Interviewer: The target is a HicB-like antitoxin domain-containing protein from Eubacteriales: MKFFYPVIVTKKEEGYYAEFPDLEMCTAKGETLDDVLENAREVAYTWIDTELQEDDPQLPASSDKADLQAEAGPDQDVREILITYRMMDGWEE

The starting design is an 84-residue minibinder: SSLKDELKEILNEYIRKVIKAIRKLIRYIYIATIDFLNAIGGKKASKSNKEEYKAALEKAFKLFVEDVIRATKEVFNKLKAALN

Backbone model:
Amino acid sequence: MKFFYPVIVTKKEEGYYAEFPDLEMCTAKGETLDDVLENAREVAYTWIDTELQEDDPQLPASSDKADLQAEAGPDQDVREILITYRMMDGWEE
Amino acid sequence: SSLKDELKEILNEYIRKVIKAIRKLIRYIYIATIDFLNAIGGKKASKSNKEEYKAALEKAFKLFVEDVIRATKEVFNKLKAALN
């Protein structure tokens, strides 16, 4: 399964900070833009994985990238993150 | 019979909300820990890295306490209403 969520990337003095507006408490840090985007994908994967393990999973709707970018500050850039989640067909608990 | 069923459903709903709050707390701790480990990259953690991790854990716990307090107030009010 594939999931898309926007992440807001903020450039700071010590590196980059990423925050998912639709995934509560889902944030990442990195020294470079590439690092923070990879770390953001990893924490978003964990967020989605833990939600999908629930009996009744409720994944949030994704916000619109353009709407977020329009409200972004000068040090912020909005990126779309693709999360590829692997599920086992026919697996039963 | 009817009152017994109503009270059981009120308590079951509370239990489900508390269990969900616990699972969200565990998720937030897990994500904060991964983010911290990625930030240090196998190096010694800086003071800034440790402070950010502590802040994330404190926020996760605050959200959990808020969820439990809200669920507890709701169940108390529903139990009172069921008894008139």

Where do they meet?

Designer: The binder's first helix lies against a target helix bearing Val43, Thr46 and Trp47, and the neighbouring loop and strand from Glu24 to Lys29. Its second helix also reaches that loop and strand. All structures and binding outcomes here are computed, not measured.

Interviewer: What does valine in place of Lys59, in the binder's second helix, do?

Designer: By the model, this candidate is about as likely to bind as the start. Either side chain rests against target Met25. Binder Glu52 loses its salt bridge to target Lys29 at no evident cost. The start remains the running best.

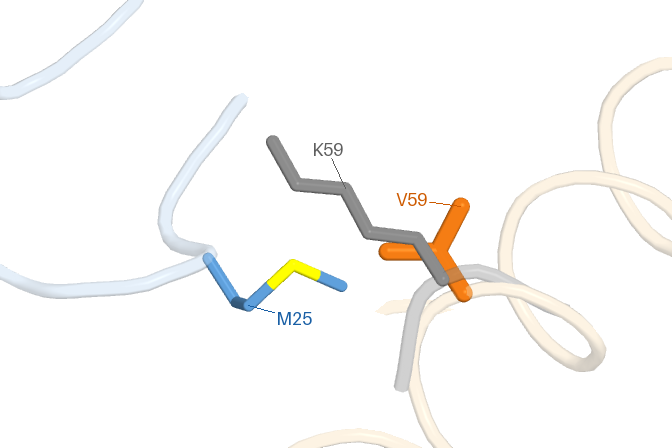
Valine in place of Lys59 beside target Met25, with the old side chain gray, the new orange and the target's residues blue. Throughout, dashed lines are the polar contacts of just the one model drawn; the text counts only contacts that most of the models share.

Interviewer: And tyrosine in place of Ile31, in the first helix?

Designer: Binding becomes far less likely, by the model. Isoleucine nestles against target Val43, Thr46 and Trp47, whereas the tyrosine candidate has no reliable placement. The ring may be too bulky for that space.

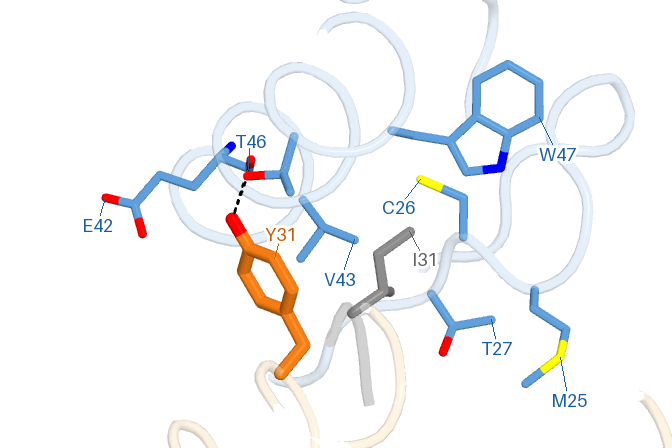
Tyrosine in place of Ile31, near target Val43, Thr46 and Trp47.

Interviewer: What about asparagine in place of Arg23, earlier in that helix?

Designer: The modelled chance of binding hardly moves, so arginine stays. Its salt bridge with target Glu54 becomes a simple contact, suggesting that this charge pair contributes little.

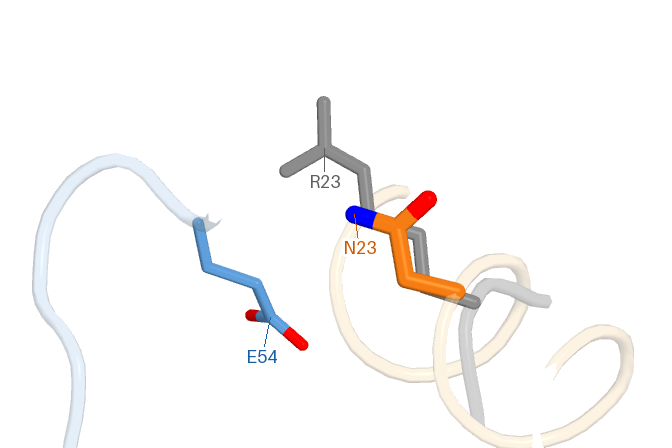
Asparagine in place of Arg23, beside target Glu54.

Interviewer: Suppose glycine goes in place of Ile31, with alanine in place of Glu52 in the second helix.

Designer: That candidate is far less likely to bind, by the model, and has no dependable pose. Glycine removes the side chain facing the target helix and tends to loosen helices, while alanine cannot form a salt bridge with target Lys29. Their effects cannot be separated here.

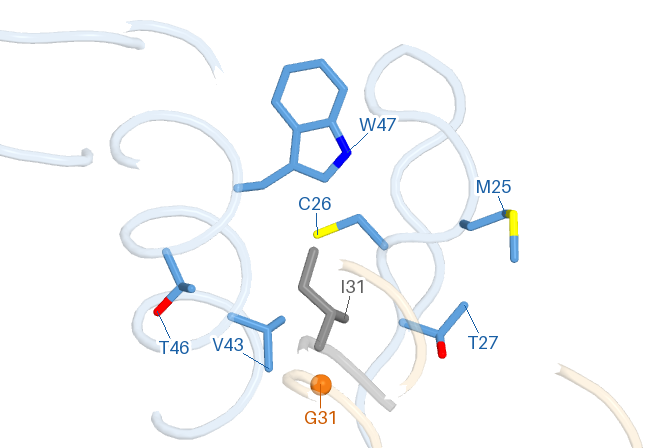
Glycine in place of Ile31, near target Val43, Thr46 and Trp47.

Interviewer: How does glutamate in place of the binder's Ala39 fare?

Designer: The model finds binding about equally likely. Late in the first helix, alanine only grazes target Lys29. Glutamate makes fuller contact but forms no salt bridge, and is not kept.

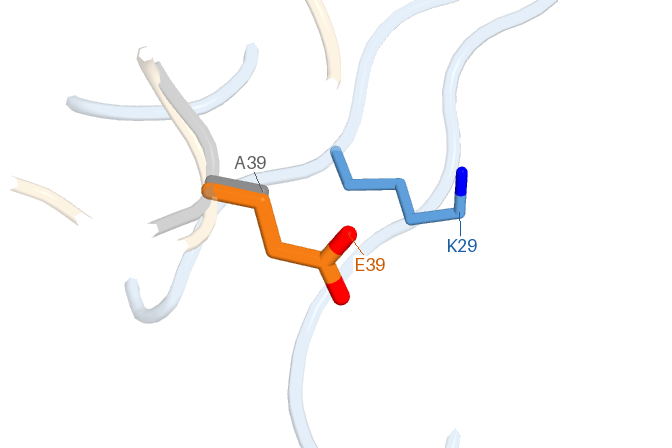
Glutamate in place of Ala39, beside target Lys29.

Interviewer: And asparagine in place of Tyr30, together with phenylalanine in place of Ile34?

Designer: Far less likely to bind, by the model. Both original first-helix residues touch target Thr46, and Ile34 also meets target Glu42 and Val43. No trustworthy arrangement emerges, so lost packing at 30 and crowding at 34 are only possibilities.

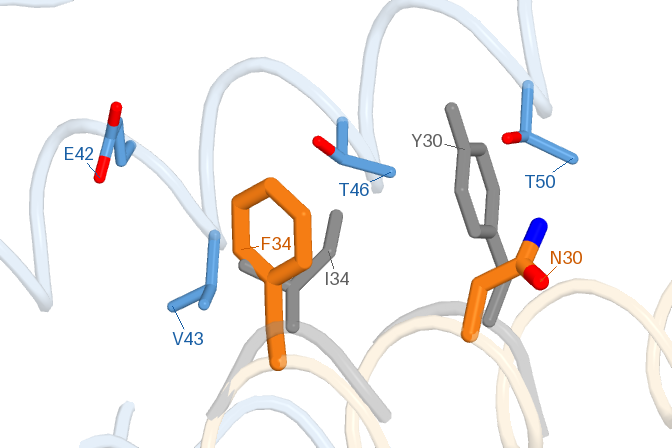
Asparagine in place of Tyr30 and phenylalanine in place of Ile34, near target Glu42, Val43 and Thr46.

Interviewer: What happens with leucine in place of Arg27, in the first helix?

Designer: This candidate is far more likely to bind, by the model, and becomes the running best. Arginine lies against target Trp47, with a hydrogen bond to target Thr50 and a salt bridge to target Glu51. Leucine gives up those polar links and settles among the target's Thr46, Trp47 and Thr50. Their ring and methyl groups probably suit a compact hydrophobic partner.

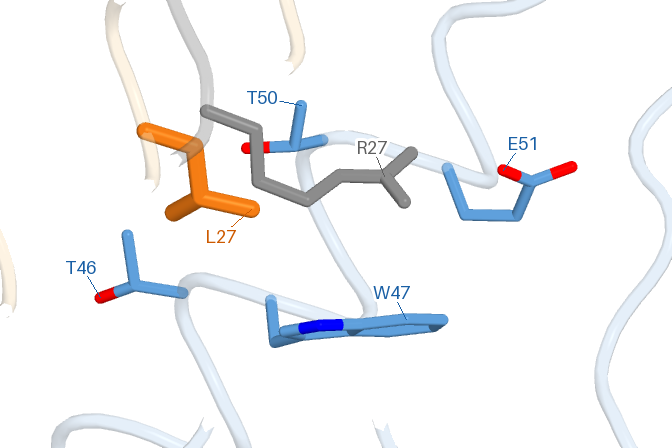
Leucine in place of Arg27, with target Thr46, Trp47, Thr50 and Glu51.

Interviewer: Take arginine in place of Lys20 and valine in place of Asn38, along the same helix.

Designer: Together they make binding more likely, by the model, and both join Leu27 in the running best. Arginine keeps lysine's salt bridge to target Glu51 and its contact with target Glu54. Valine leans on target Lys29, which asparagine only brushes. That packing may help, but neither substitution is tested alone.

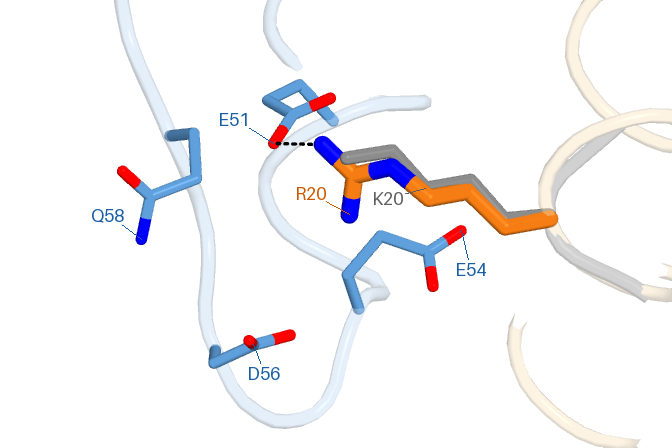
Arginine in place of Lys20, near target Glu51 and Glu54.

Interviewer: In the second helix, what about tyrosine in place of Glu52 and alanine in place of Leu63?

Designer: The model rates this pair less likely to bind. Tyrosine trades the salt bridge with target Lys29 for packing against it and target Tyr17. Alanine loses leucine's contact with target Met25 and scarcely reaches target Glu24. Lost hydrophobic contact is a plausible cause, though either substitution could contribute.

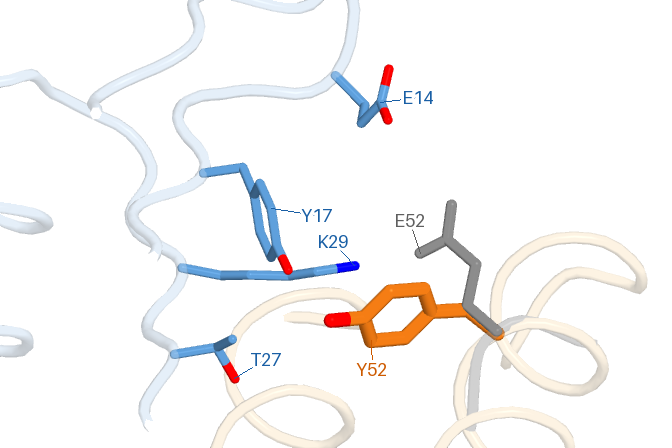
Tyrosine in place of Glu52, near target Tyr17 and Lys29.

Interviewer: And methionine in place of Asp35 with phenylalanine in place of Ala56, one in each helix?

Designer: Binding is about as likely as before, by the model, so neither is kept. Methionine lies along target Thr27, Ala28 and Lys29 without aspartate's hydrogen bond, and phenylalanine meets target Met25 more fully than alanine. Binder Lys24 loses its salt bridge to target Glu24, so gains and losses may cancel.

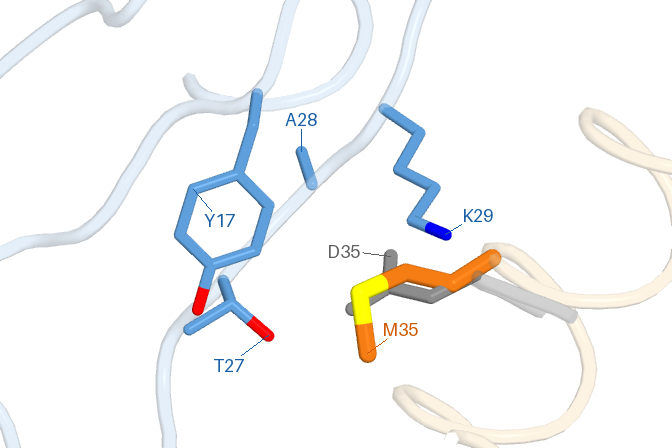
Methionine in place of Asp35, near target Thr27, Ala28 and Lys29.

Interviewer: What comes of valine in place of Lys24, in the first helix?

Designer: By the model, it is far less likely to bind. Valine cannot pair with target Glu24, and no credible pose remains. The previous candidate loses that bridge harmlessly, so valine's poor fit in helices may also matter.

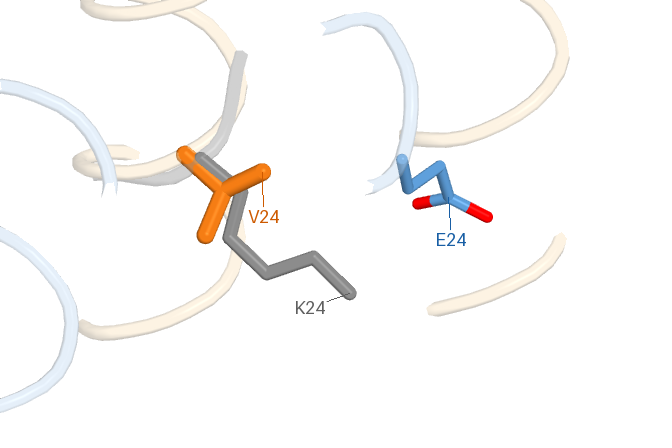
Valine in place of Lys24, laid onto the earlier design's pose beside target Glu24.

Interviewer: How about proline in place of Leu27?

Designer: Proline leaves the design less likely to bind, by the model. Of leucine's target partners it keeps Thr50 but loses Thr46 and Trp47, and the binder's polar links to target Glu24 disappear. Proline may also distort the helix.

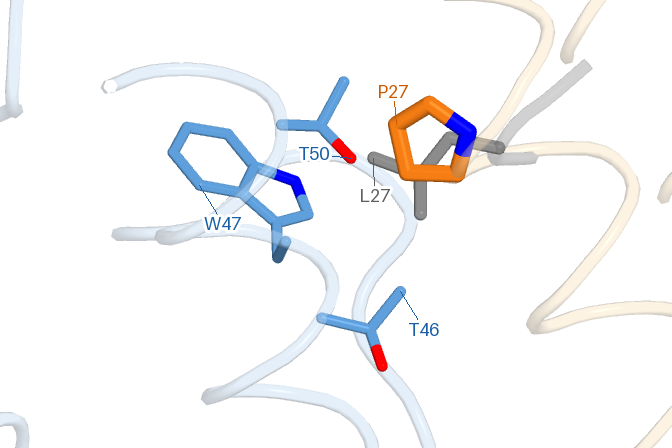
Proline in place of Leu27, with target Thr46, Trp47 and Thr50.

Interviewer: Nearby, what about valine in place of Tyr28 and serine in place of Tyr30?

Designer: Binding is less likely, by the model. Valine still touches target Met25 but lacks tyrosine's hydrogen bond and packing with target Glu24. Serine loses a faint contact with target Thr46. The contacts point toward position 28, without isolating it.

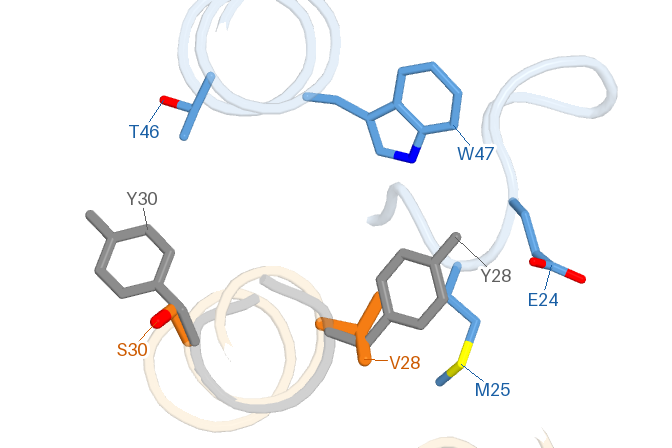
Valine in place of Tyr28 and serine in place of Tyr30, near target Glu24, Met25 and Thr46.

Interviewer: And glutamine in place of Leu27?

Designer: The model makes this candidate far less likely to bind. Glutamine reaches target Trp47 and Thr50 but not Thr46, and binder Lys24 and Tyr28 lose their polar links to target Glu24. Like arginine, it probably brings too much polarity to this patch.

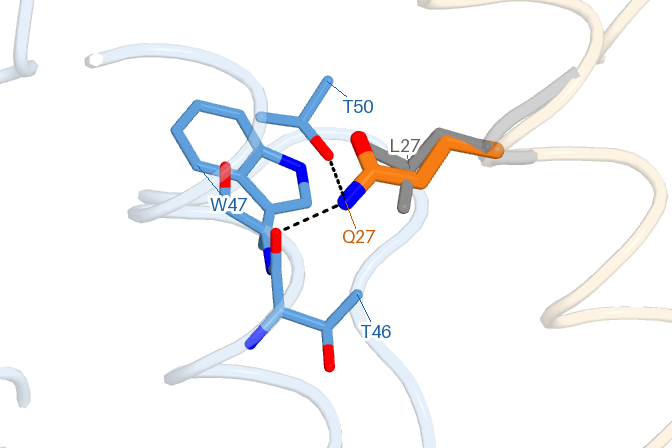
Glutamine in place of Leu27, with target Thr46, Trp47 and Thr50.

Interviewer: What does asparagine in place of Asp35 do?

Designer: It leaves the modelled likelihood of binding about level, and aspartate stays. Asparagine keeps the hydrogen bond to target Thr27 and the packing along the strand, adding backbone hydrogen bonds to target Thr27 and Lys29. A negative charge seems unnecessary here.

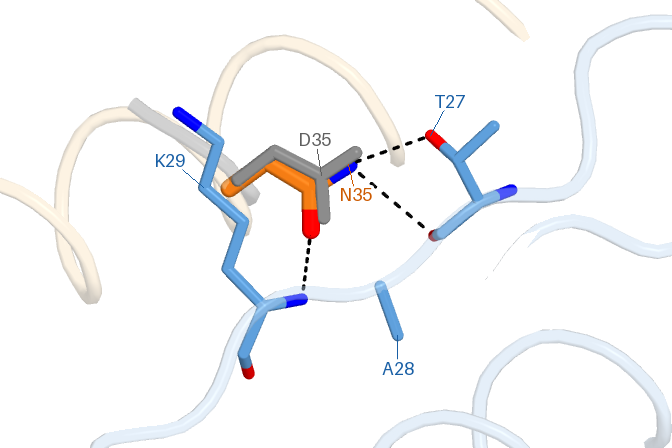
Asparagine in place of Asp35, with target Thr27, Ala28 and Lys29.

Interviewer: And lysine in place of Ile34?

Designer: This candidate is more likely to bind, by the model, and becomes the running best. By this stage isoleucine has no consistent target partner. Lysine stretches along target Asn39 and Val43 and forms a salt bridge with target Glu42, so both its length and its charge probably help. Binder Tyr30 also settles back against target Thr46.

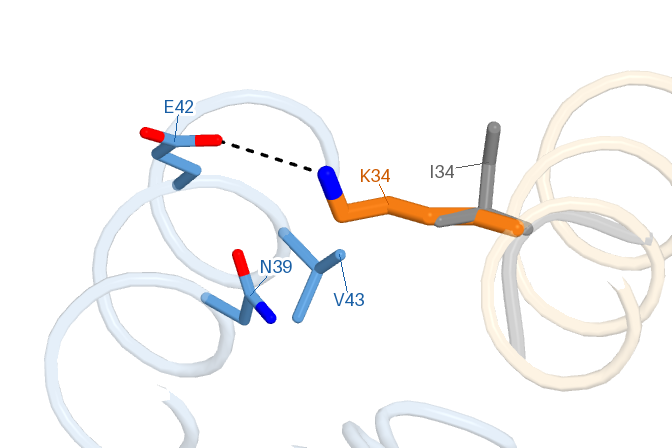
Lysine in place of Ile34, with target Asn39, Glu42 and Val43.

Interviewer: Which design is best overall?

Designer: The one carrying Arg20, Leu27, Lys34 and Val38, which by the model is far more likely to bind than the start and has a confidently predicted interface: SSLKDELKEILNEYIRKVIRAIRKLILYIYIATKDFLVAIGGKKASKSNKEEYKAALEKAFKLFVEDVIRATKEVFNKLKAALN

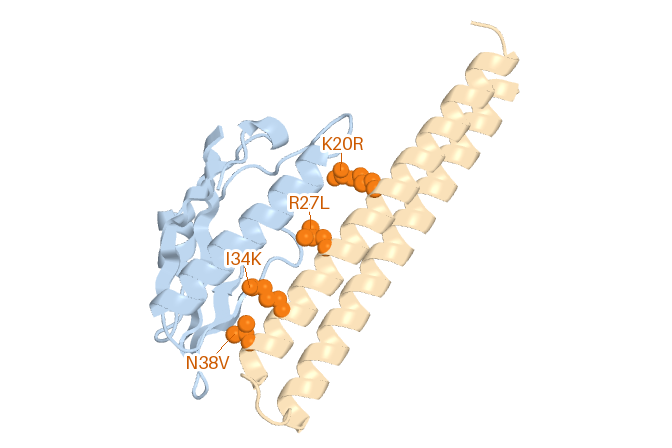
The final complex, with the target pale blue, the binder pale orange and side chains that differ from the start as orange spheres.

Interviewer: So what does this target want from a binder?

Designer: The predictions favor a hydrophobic centre on the binder's first helix: leucine at 27 against target Thr46, Trp47 and Thr50, and isoleucine at 31 beside target Val43. Around it they favor positive side chains facing the target's glutamates, with Lys34 at Glu42, Lys24 at Glu24 and Arg20 at Glu51. Support for binder Arg20, Val38, Tyr28 and Leu63 comes only from paired substitutions. Binder positions 23, 35, 39 and 59 tolerate the alternatives tried. The predictions argue against polar residues or proline at 27, valine at 24, and tyrosine or probably glycine at 31.